The target is a hemerythrin family protein from Clostridium, and the sequence used here may be a single domain of it. Hemerythrin-like domains are typically bundles of helices that hold a metal centre.

Target sequence: MFKWKKEYETGITIIDEQHKELFKIGNESYDLLRNDLILDKYDKVVAILNKLLDYCEYHFSTEEEYLLNIGYKKFLSHKVQHDDFIKKIKKADIERIDHNQDGYLMEVLEFFMEWISGHILATDMDYVKYQRSLA

The site is a patch formed by two helical stretches and the loop between them. Leucines, a phenylalanine and a valine (L68, F75, L76, V80) give it a greasy core. Around this core lie charges of both signs: lysines K73, K74, K79 and K87, and acids E65, D83 and D84.

The binder is a minibinder of 91 residues.

Starting sequence: DRVRVFRRFAGESSPAVRRAFEALTRLAEDVEDDDVFEALEELARAAARATDEELAIDILATILYALQNGLDVSRLSEPQIEESVRRYESQ

This is the structural model for those sequences.
């Protein structure tokens, strides 16, 4: 289970809401992967992981528009970090024959959520610091 | 000379920004895809409009990173970068 922590809070309502939604969808995938009572769950988990990726792209677009609107100096480098991550996740293609198992899907999910958590704490907090300096 | 515009931006820049443009110029010489090259030229022009040296260097370094790592530089919106420069420098 991917635990929401107080230090993830940016104080920017729409960003915090979307970060929490990412954790909600990620935990839906986690809960399904751990449910031994569901047969043939591979395709169901892939569907939820695609939902997570789609929401992540939506969130990145919202965040990038926000950064552009506040004139954040590192807007481009932040956007490139988003694009690089999306490329990496899309390369974790379930079409790899020998990795077409629930264990692989759990590894992809853990990578995804660890990246999100680290990105929030390290990179997102830089623009929060900038945003607070605009006061 | 395909990269003449990049060399012009370098020549019009301070020493630190010039070095970043010169690095971009060398990578641009090897770009064969015309759409990618046009995107690079537009992005470089947006960086050249920045008067803040750290901002210009950050933009150019990010373009270099994306190109060197196989990211699609045409996904980087030139109007968004120009808007970012305008908003940052107006503060």
């Amino acid at each position: 289970m991917f635990k929401w922590k107080k230090e993830y809070e940016t104080g920017i309502t729409i960003i915090d809401e979307q970060h929490k939604e990412l954790f909600k969808i990620g935990n839906e995938s986690y809960d399904l992967l751990r449910n031994d009572l569901i047969l043939d769950k591979y395709d169901k988990v892939v569907a939820i992981l695609n939902k997570l990726l789609d929401y992540c792209e939506y969130h990145f677009s919202t965040e990038e528009e926000y950064l552009l609107n506040i004139g954040y100096k590192k807007f481009l480098s932040h956007k490139v970090q988003h694009d690089d991550f999306i490329k990496k996740i899309k390369k974790a293609d379930i079409e790899r024959i020998d990795h077409n198992q629930d264990g692989y899907l759990m590894e992809v999910l853990e990578f995804f959520m660890e990246w999100i958590s680290g990105h929030i704490l390290a990179t997102d907090m830089d623009y929060v610091k900038y945003q607070r300096s605009l006061a | 000379d395909r990269v003449r515009v990049f060399r012009r931006f370098a020549g019009e820049s301070s020493p630190a920004v010039r070095r970043a443009f010169e690095a971009l110029t060398r990578l641009a010489e090897d770009v064969e895809d015309d759409d990618v090259f046009e995107a690079l030229e537009e992005l470089a022009r947006a960086a050249a409009r920045a008067t803040d040296e750290e901002l210009a260097i950050d933009i150019l370094a990010t373009i270099l990173y994306a190109l060197q790592n196989g990211l699609d530089v045409s996904r980087l919106s030139e109007p968004q970068i120009e808007e970012s420069v305008r908003r940052y420098e107006s503060q």

It meets the site mainly through its helices 4 and 5 and the loop joining them. In the starting model, binder D52 and E54 form salt bridges with target K73, while binder I59, T62, L76 and I81 gather around target L76. All structures and outcomes in this text are computed, not measured, so any statement about binding is a prediction. Each trial is compared with the parent sequence, the best design up to that point.

## Trial 1: T62I/Y88Q

Both replacements fall on helices that face the target. T62, on helix 4, packs against target L76, S77 and V80; Y88, on helix 5, lies against K73. Following T62I/Y88Q, this binder is predicted to bind the target much more weakly, and the parent sequence is kept. The model no longer places either new side chain reliably. One plausible reason is that glutamine lacks the aromatic ring that tyrosine sets against the lysine.

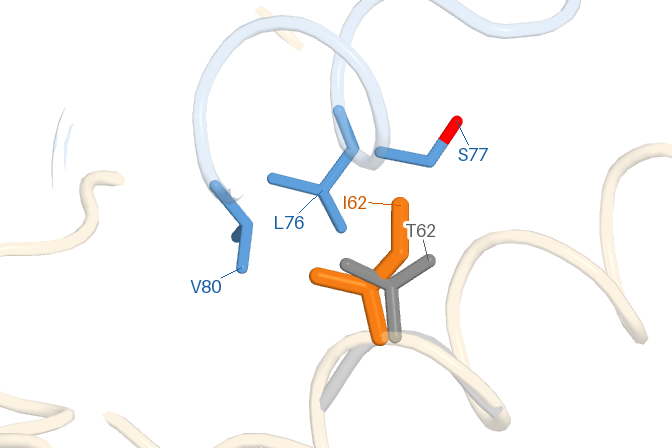
T62I laid onto the earlier pose, with the old side chain in gray, the new one in orange and target residues L76, S77 and V80 in blue. Dashes in these pictures mark polar contacts in a single prediction; the description keeps to bonds found in a majority of the models.

## Trial 2: G70Y/I81K

G70 sits in the loop between the helices, where its backbone hydrogen-bonds to target K87. I81, on helix 5, packs against target L76. Binder with G70Y/I81K: a far weaker predicted hit than the running best, so the parent sequence stands. No dependable placement emerges for either residue. The likely difficulty at 81 is that lysine brings a charge to a spot where isoleucine met a greasy leucine.

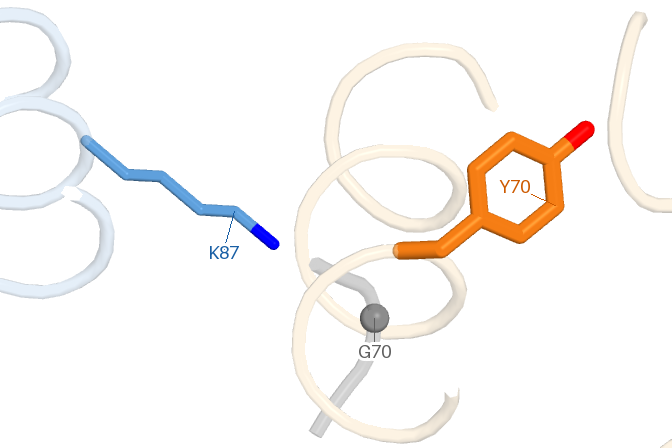
G70Y laid onto the earlier pose, beside target K87.

## Trial 3: L55I/Y88F

L55, on helix 4, and Y88, on helix 5, both pack against target K73. The first replacement changes only the shape of a greasy side chain; the second keeps the ring and removes its hydroxyl. If we introduce L55I/Y88F, what we will see is looser binding, according to the prediction, and the parent sequence remains. The new contacts are too uncertain to read, and they do not show which replacement is responsible.

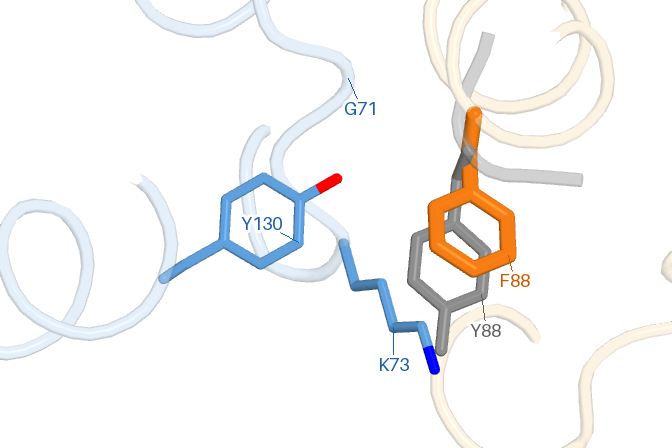
Y88F, with target residues G71, K73 and Y130.

## Trial 4: I59T/G70W/Q91L

I59, on helix 4, packs against target L76. The backbone of G70 holds K87, and the side chain of Q91, near the end of the chain, hydrogen-bonds to the backbone of target I70 and to Y130. Following I59T/G70W/Q91L, this binder is expected to bind the target much more weakly; the parent sequence does not change. The modelled interface loses its definition at all three positions. Leucine cannot make glutamine's side-chain hydrogen bonds, which may account for part of the loss.

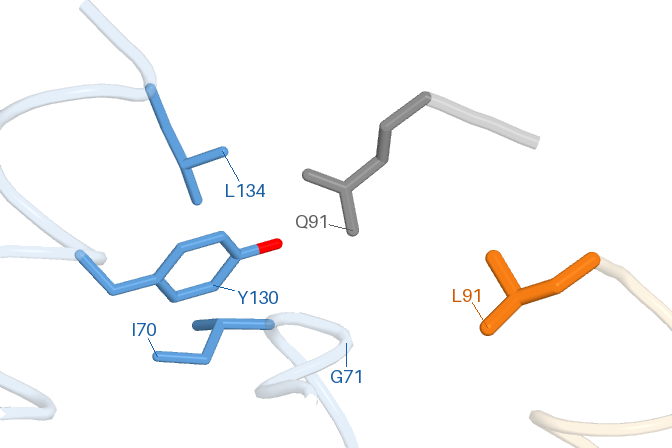
Q91L laid onto the earlier pose, with target residues I70, G71, Y130 and L134.

## Trial 5: D52E/L71F

D52 lies in the loop before helix 4 and forms a salt bridge with target K73. L71, in the loop after that helix, packs against D84 and K87. Binder with D52E/L71F: a weaker predicted hit than the running best, and the parent sequence is retained. Neither new side chain settles convincingly. Since glutamate keeps the negative charge, charge alone does not explain the result; the bulk of phenylalanine may contribute.

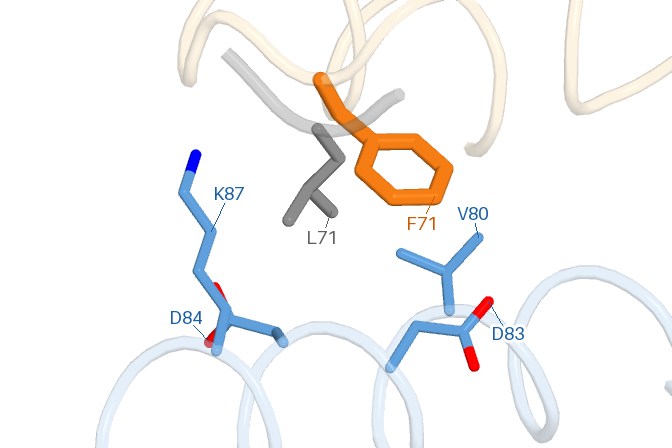
L71F, with target residues V80, D83, D84 and K87.

## Trial 6: G70A/Q80L

G70 again offers its backbone to target K87, while Q80, on helix 5, packs against L68 and F75. If we introduce G70A/Q80L, what we will see is tighter binding, in the model's estimate, and this design becomes the parent sequence. A70 keeps the backbone hydrogen bond. L80 packs against F75 and K79, and binder R75 now reaches D83, although the D52 salt bridge with K73 is lost. A greasy leucine probably suits F75 better than a polar glutamine does.

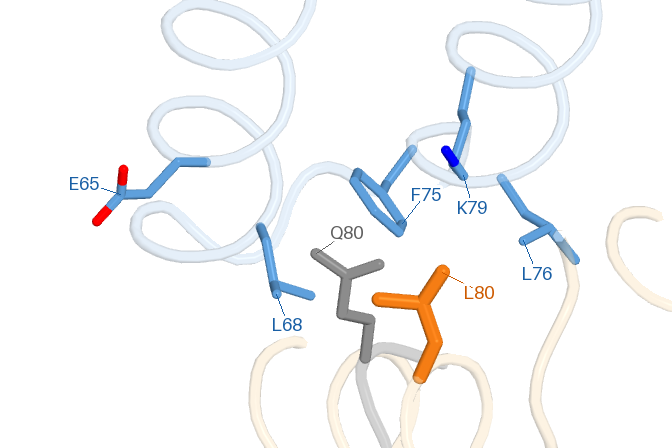
Q80L, with target residues E65, L68, F75, L76 and K79.

## Trial 7: L55I/T62A/E83Q

L55 packs against target K73, T62 against L76, S77 and V80, and E83, on helix 5, against L68. Following L55I/T62A/E83Q, this binder is predicted to bind the target much more strongly, and it becomes the parent sequence. The whole pose shifts. I55 stays on K73, A62 keeps L76 and S77, and Q83 touches L68 and F75 while its side chain hydrogen-bonds to the backbone of Y72. The D52 salt bridge with K73 returns. The smaller alanine may allow a closer fit, but the three replacements cannot be separated.

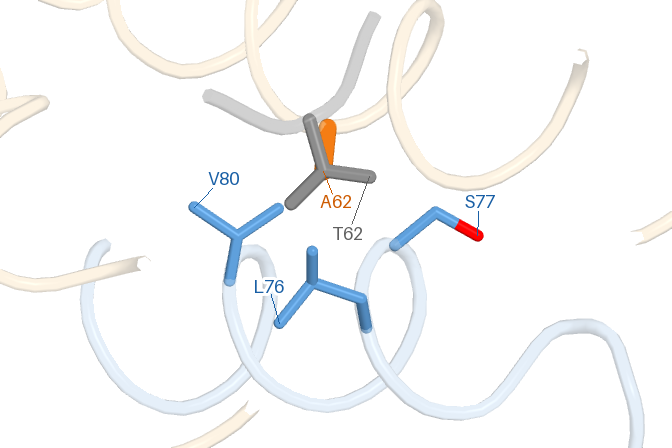
T62A, with target residues L76, S77 and V80.

## Trial 8: A62K/L80W

A62 now packs against target L76 and S77, and L80 against L76. Binder with A62K/L80W: a far weaker hit than the running best, as computed, so the parent sequence holds its place. Both new side chains are left without a trustworthy position. Each is much larger than the one it replaces, and lysine also carries a charge into greasy surroundings, so crowding and polarity are both reasonable suspects.

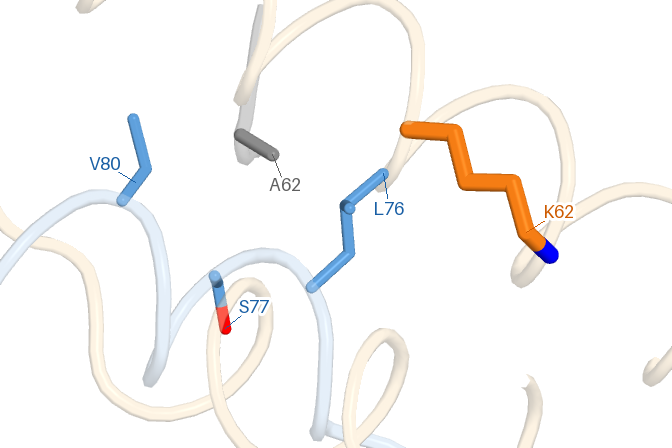
A62K laid onto the earlier pose, with target residues L76, S77 and V80.

## Trial 9: L71P/L76I/Q83E

L71 packs against target D84, and binder L76, on helix 5, against V80. Q83 touches L68 and F75 and hydrogen-bonds to the backbone of Y72. If we introduce L71P/L76I/Q83E, what we will see is much looser binding, by prediction, and the parent sequence carries on. The model gives no clear view of the new contacts. Proline is the most drastic of the three changes because it stiffens the backbone, but its share of the loss cannot be isolated.

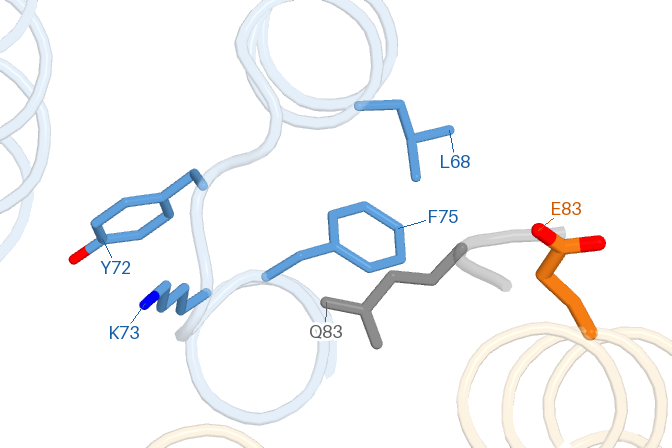
Q83E laid onto the earlier pose, with target residues L68, Y72, K73 and F75.

## Trial 10: L71E/R86G

L71 rests against target D84. R86, on helix 5, forms a salt bridge with E65, packs against L68 and hydrogen-bonds to N69. Following L71E/R86G, this binder is modelled as binding the target much more weakly, and the parent sequence stays. E71 does gain a salt bridge with K87, but G86 has no steady contact, the pose shifts, and the backbone bond from A70 to K87 disappears. The new salt bridge apparently does not make up for what is lost, including the arginine's charge and reach.

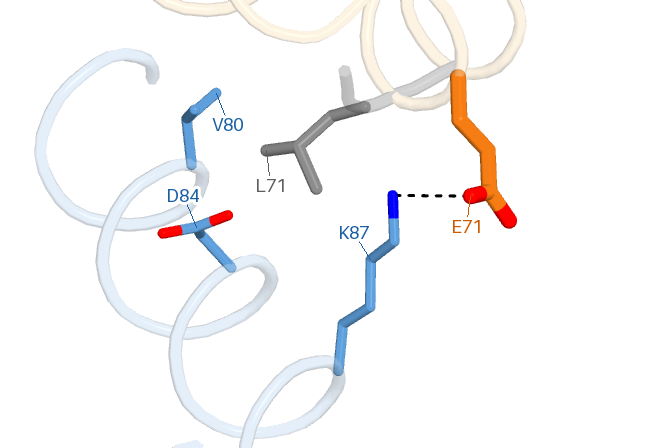
L71E, with target residues V80, D84 and K87.

## Trial 11: A62F/R86N

A62 packs against target L76 and S77, and R86 holds E65, L68 and N69. Binder with A62F/R86N: a far weaker predicted hit than the running best; the parent sequence is unchanged. The placement of both residues becomes doubtful. Phenylalanine is much bulkier than alanine, and asparagine has no positive charge to offer E65, so either change could do harm.

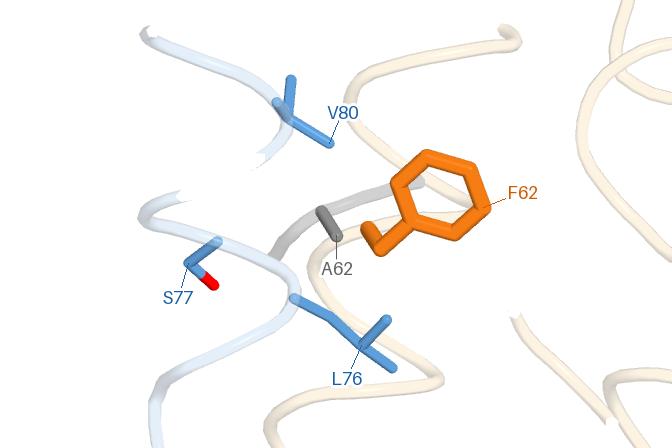
A62F, with target residues L76, S77 and V80.

## Trial 12: E54K/I59F

E54, on helix 4, packs against target K73 and forms a salt bridge with it. I59, one turn further on, only grazes L76. If we introduce E54K/I59F, what we will see is much looser binding, the computation suggests, and the parent sequence is kept. The interface can no longer be read at these positions. The simplest inference is repulsion: E54K sets a positive charge near a positive lysine.

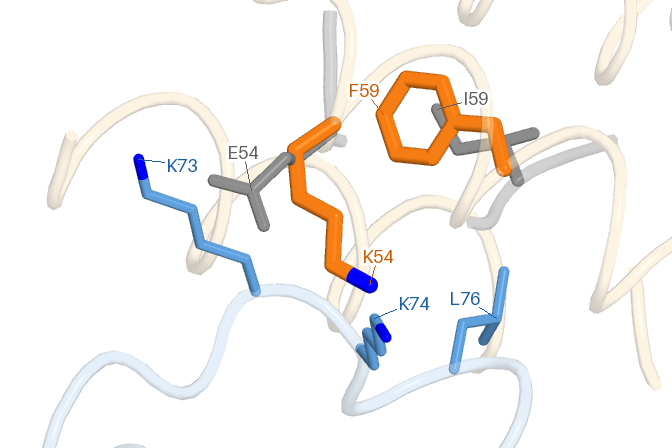
E54K and I59F laid onto the earlier pose, with target residues K73, K74 and L76.

## Trial 13: A62S/L80I

A62 packs against target L76 and S77, and L80 against L76. Following A62S/L80I, this binder is expected to bind the target more weakly, so the parent sequence remains in place. Here the contacts are legible: S62 still packs against L76 and its side chain hydrogen-bonds to the backbone of S77, while I80 stays on L76. R75 gains a salt bridge with D83 but also comes close to the like-charged K79. These contacts do not clearly explain the loss.

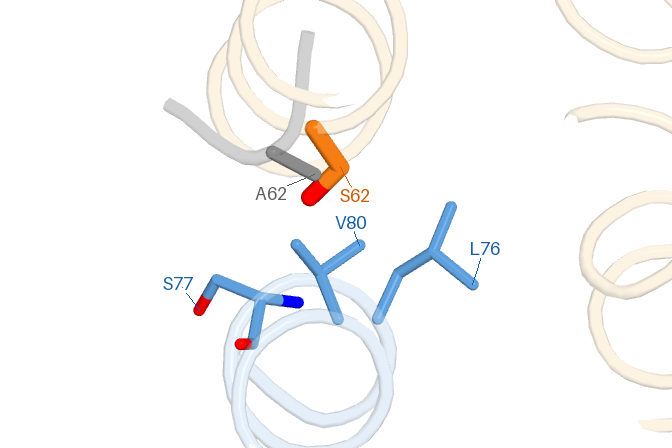
A62S, with target residues L76, S77 and V80.

## Trial 14: A61V/N69G/L71M

A61, on helix 4, scarcely meets target S77. N69, near the end of that helix, and L71, in the loop, both pack against D84. Binder with A61V/N69G/L71M: a far weaker hit than the running best, in prediction, and the parent sequence stands. The pose shifts. G69 makes a backbone hydrogen bond to K87 and M71 moves to V80 and D83, while A62 loses S77 and Y65 loses its hydrogen bond to D84. Glycine's lack of a side chain may weaken the hold on D84.

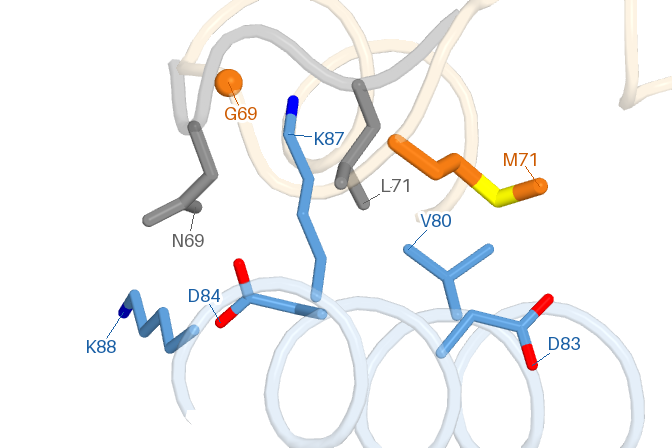
N69G and L71M, with target residues V80, D83, D84, K87 and K88.

## Trial 15: Y65A/S90N

Y65, on helix 4, packs against target V80, Q81 and D84 and hydrogen-bonds to D84. S90, near the end of helix 5, has no steady contact. If we introduce Y65A/S90N, what we will see is tighter binding, as predicted, and this design becomes the parent sequence. A65 only skims V80, and N90 lightly meets N69 of the target. Elsewhere, binder N69 gains a backbone hydrogen bond to K87, and L71 reaches D83. Removing the bulky tyrosine may make room for these neighbours, though the contacts alone do not prove it.

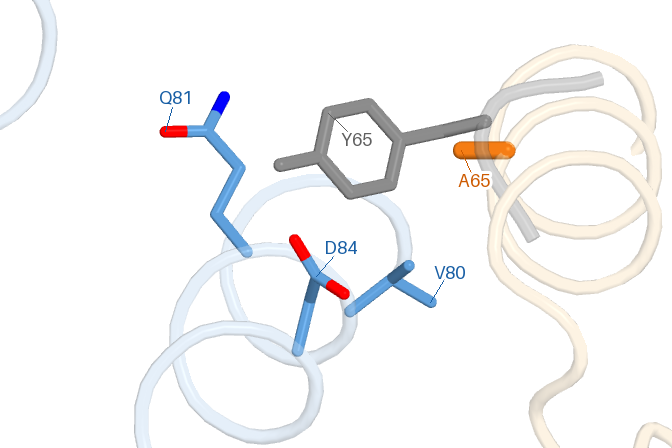
Y65A, with target residues V80, Q81 and D84.

## Trial 16: Q68R/L76V

Q68, on helix 4, has no steady contact with the target. Binder L76, on helix 5, packs against target L76 and V80. Following Q68R/L76V, this binder is predicted to bind the target much more weakly, and the parent sequence does not move. Neither replacement finds a reliable position. Valine is smaller than leucine and may fill the greasy contact less well, but Q68R could also be at fault.

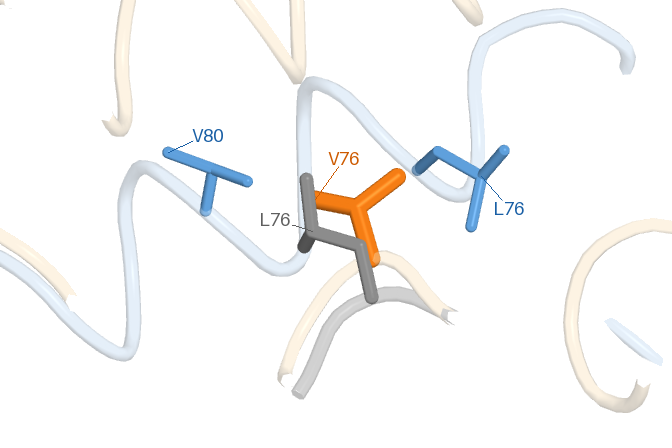
L76V, with target residues L76 and V80.

## Trial 17: N69K/E82L/Q83W

Binder N69 packs against target D84, and its backbone hydrogen-bonds to K87. E82 and Q83, on helix 5, both touch L68, and Q83 also reaches F75. Binder with N69K/E82L/Q83W: a far weaker computed hit than the running best, so the parent sequence is retained. The contacts of all three residues become unclear. Lysine should suit an acid such as D84, so charge at 69 does not explain the loss; the bulk of tryptophan at 83 is one possible cause.

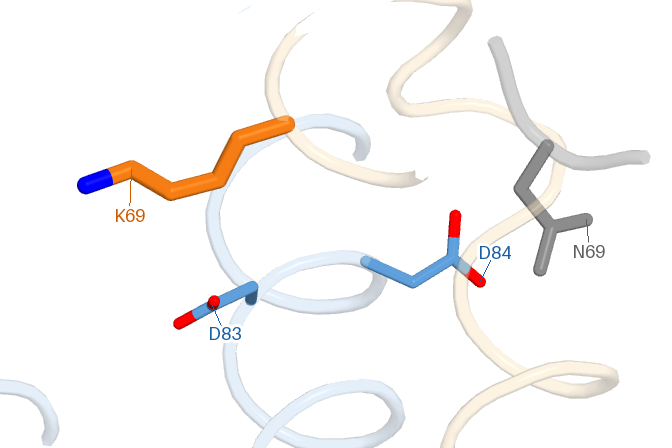
N69K laid onto the earlier pose, with target residues D83 and D84.

## The resulting design

The best design overall is the one from trial 15. It differs from the start by L55I, T62A, Y65A, G70A, Q80L, E83Q and S90N, and is predicted to bind far more strongly than the starting sequence.

Final sequence: DRVRVFRRFAGESSPAVRRAFEALTRLAEDVEDDDVFEALEELARAAARATDEEIAIDILAAILAALQNALDVSRLSEPLIEQSVRRYENQ

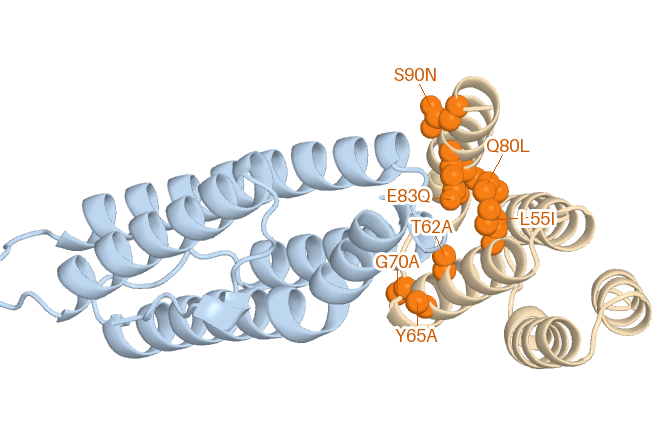
The whole final complex, with the target in pale blue, the binder in pale orange and the side chains that differ from the start as orange spheres.

## What this target wants from a binder

Every trial combines replacements, so these lessons describe what the predictions favor, not what any single change is shown to do.

At the lysine-rich edge, the predictions favor acids. D52 and E54 form salt bridges with target K73, and the one trial that reverses the charge at 54 fares far worse. I55 packs against the same lysine.

Around target L76, position 62 calls for a small side chain. Alanine belongs to the best design, whereas isoleucine, lysine and phenylalanine all appear in much weaker ones and serine in a weaker one. Leucine is favored at 76 and 80, and isoleucine at 59; every substitute tried for these residues sits in a losing combination.

In the loop, position 70 favors alanine, which keeps the backbone bond to K87, over the bulky tyrosine and tryptophan. L71 fits beside D83, D84 and K87, and none of phenylalanine, proline, glutamate or methionine appears in an improved design. N69 is best left alone, and a small residue at 65 is acceptable despite the contacts it gives up.

On helix 5, R86 answers target E65 with a positive charge and also reaches L68 and N69; both trials that remove it fare far worse. Q83 suits L68 and F75. What to avoid is bulk at 62 and 70, a positive charge facing K73, and the loss of the arginine at 86.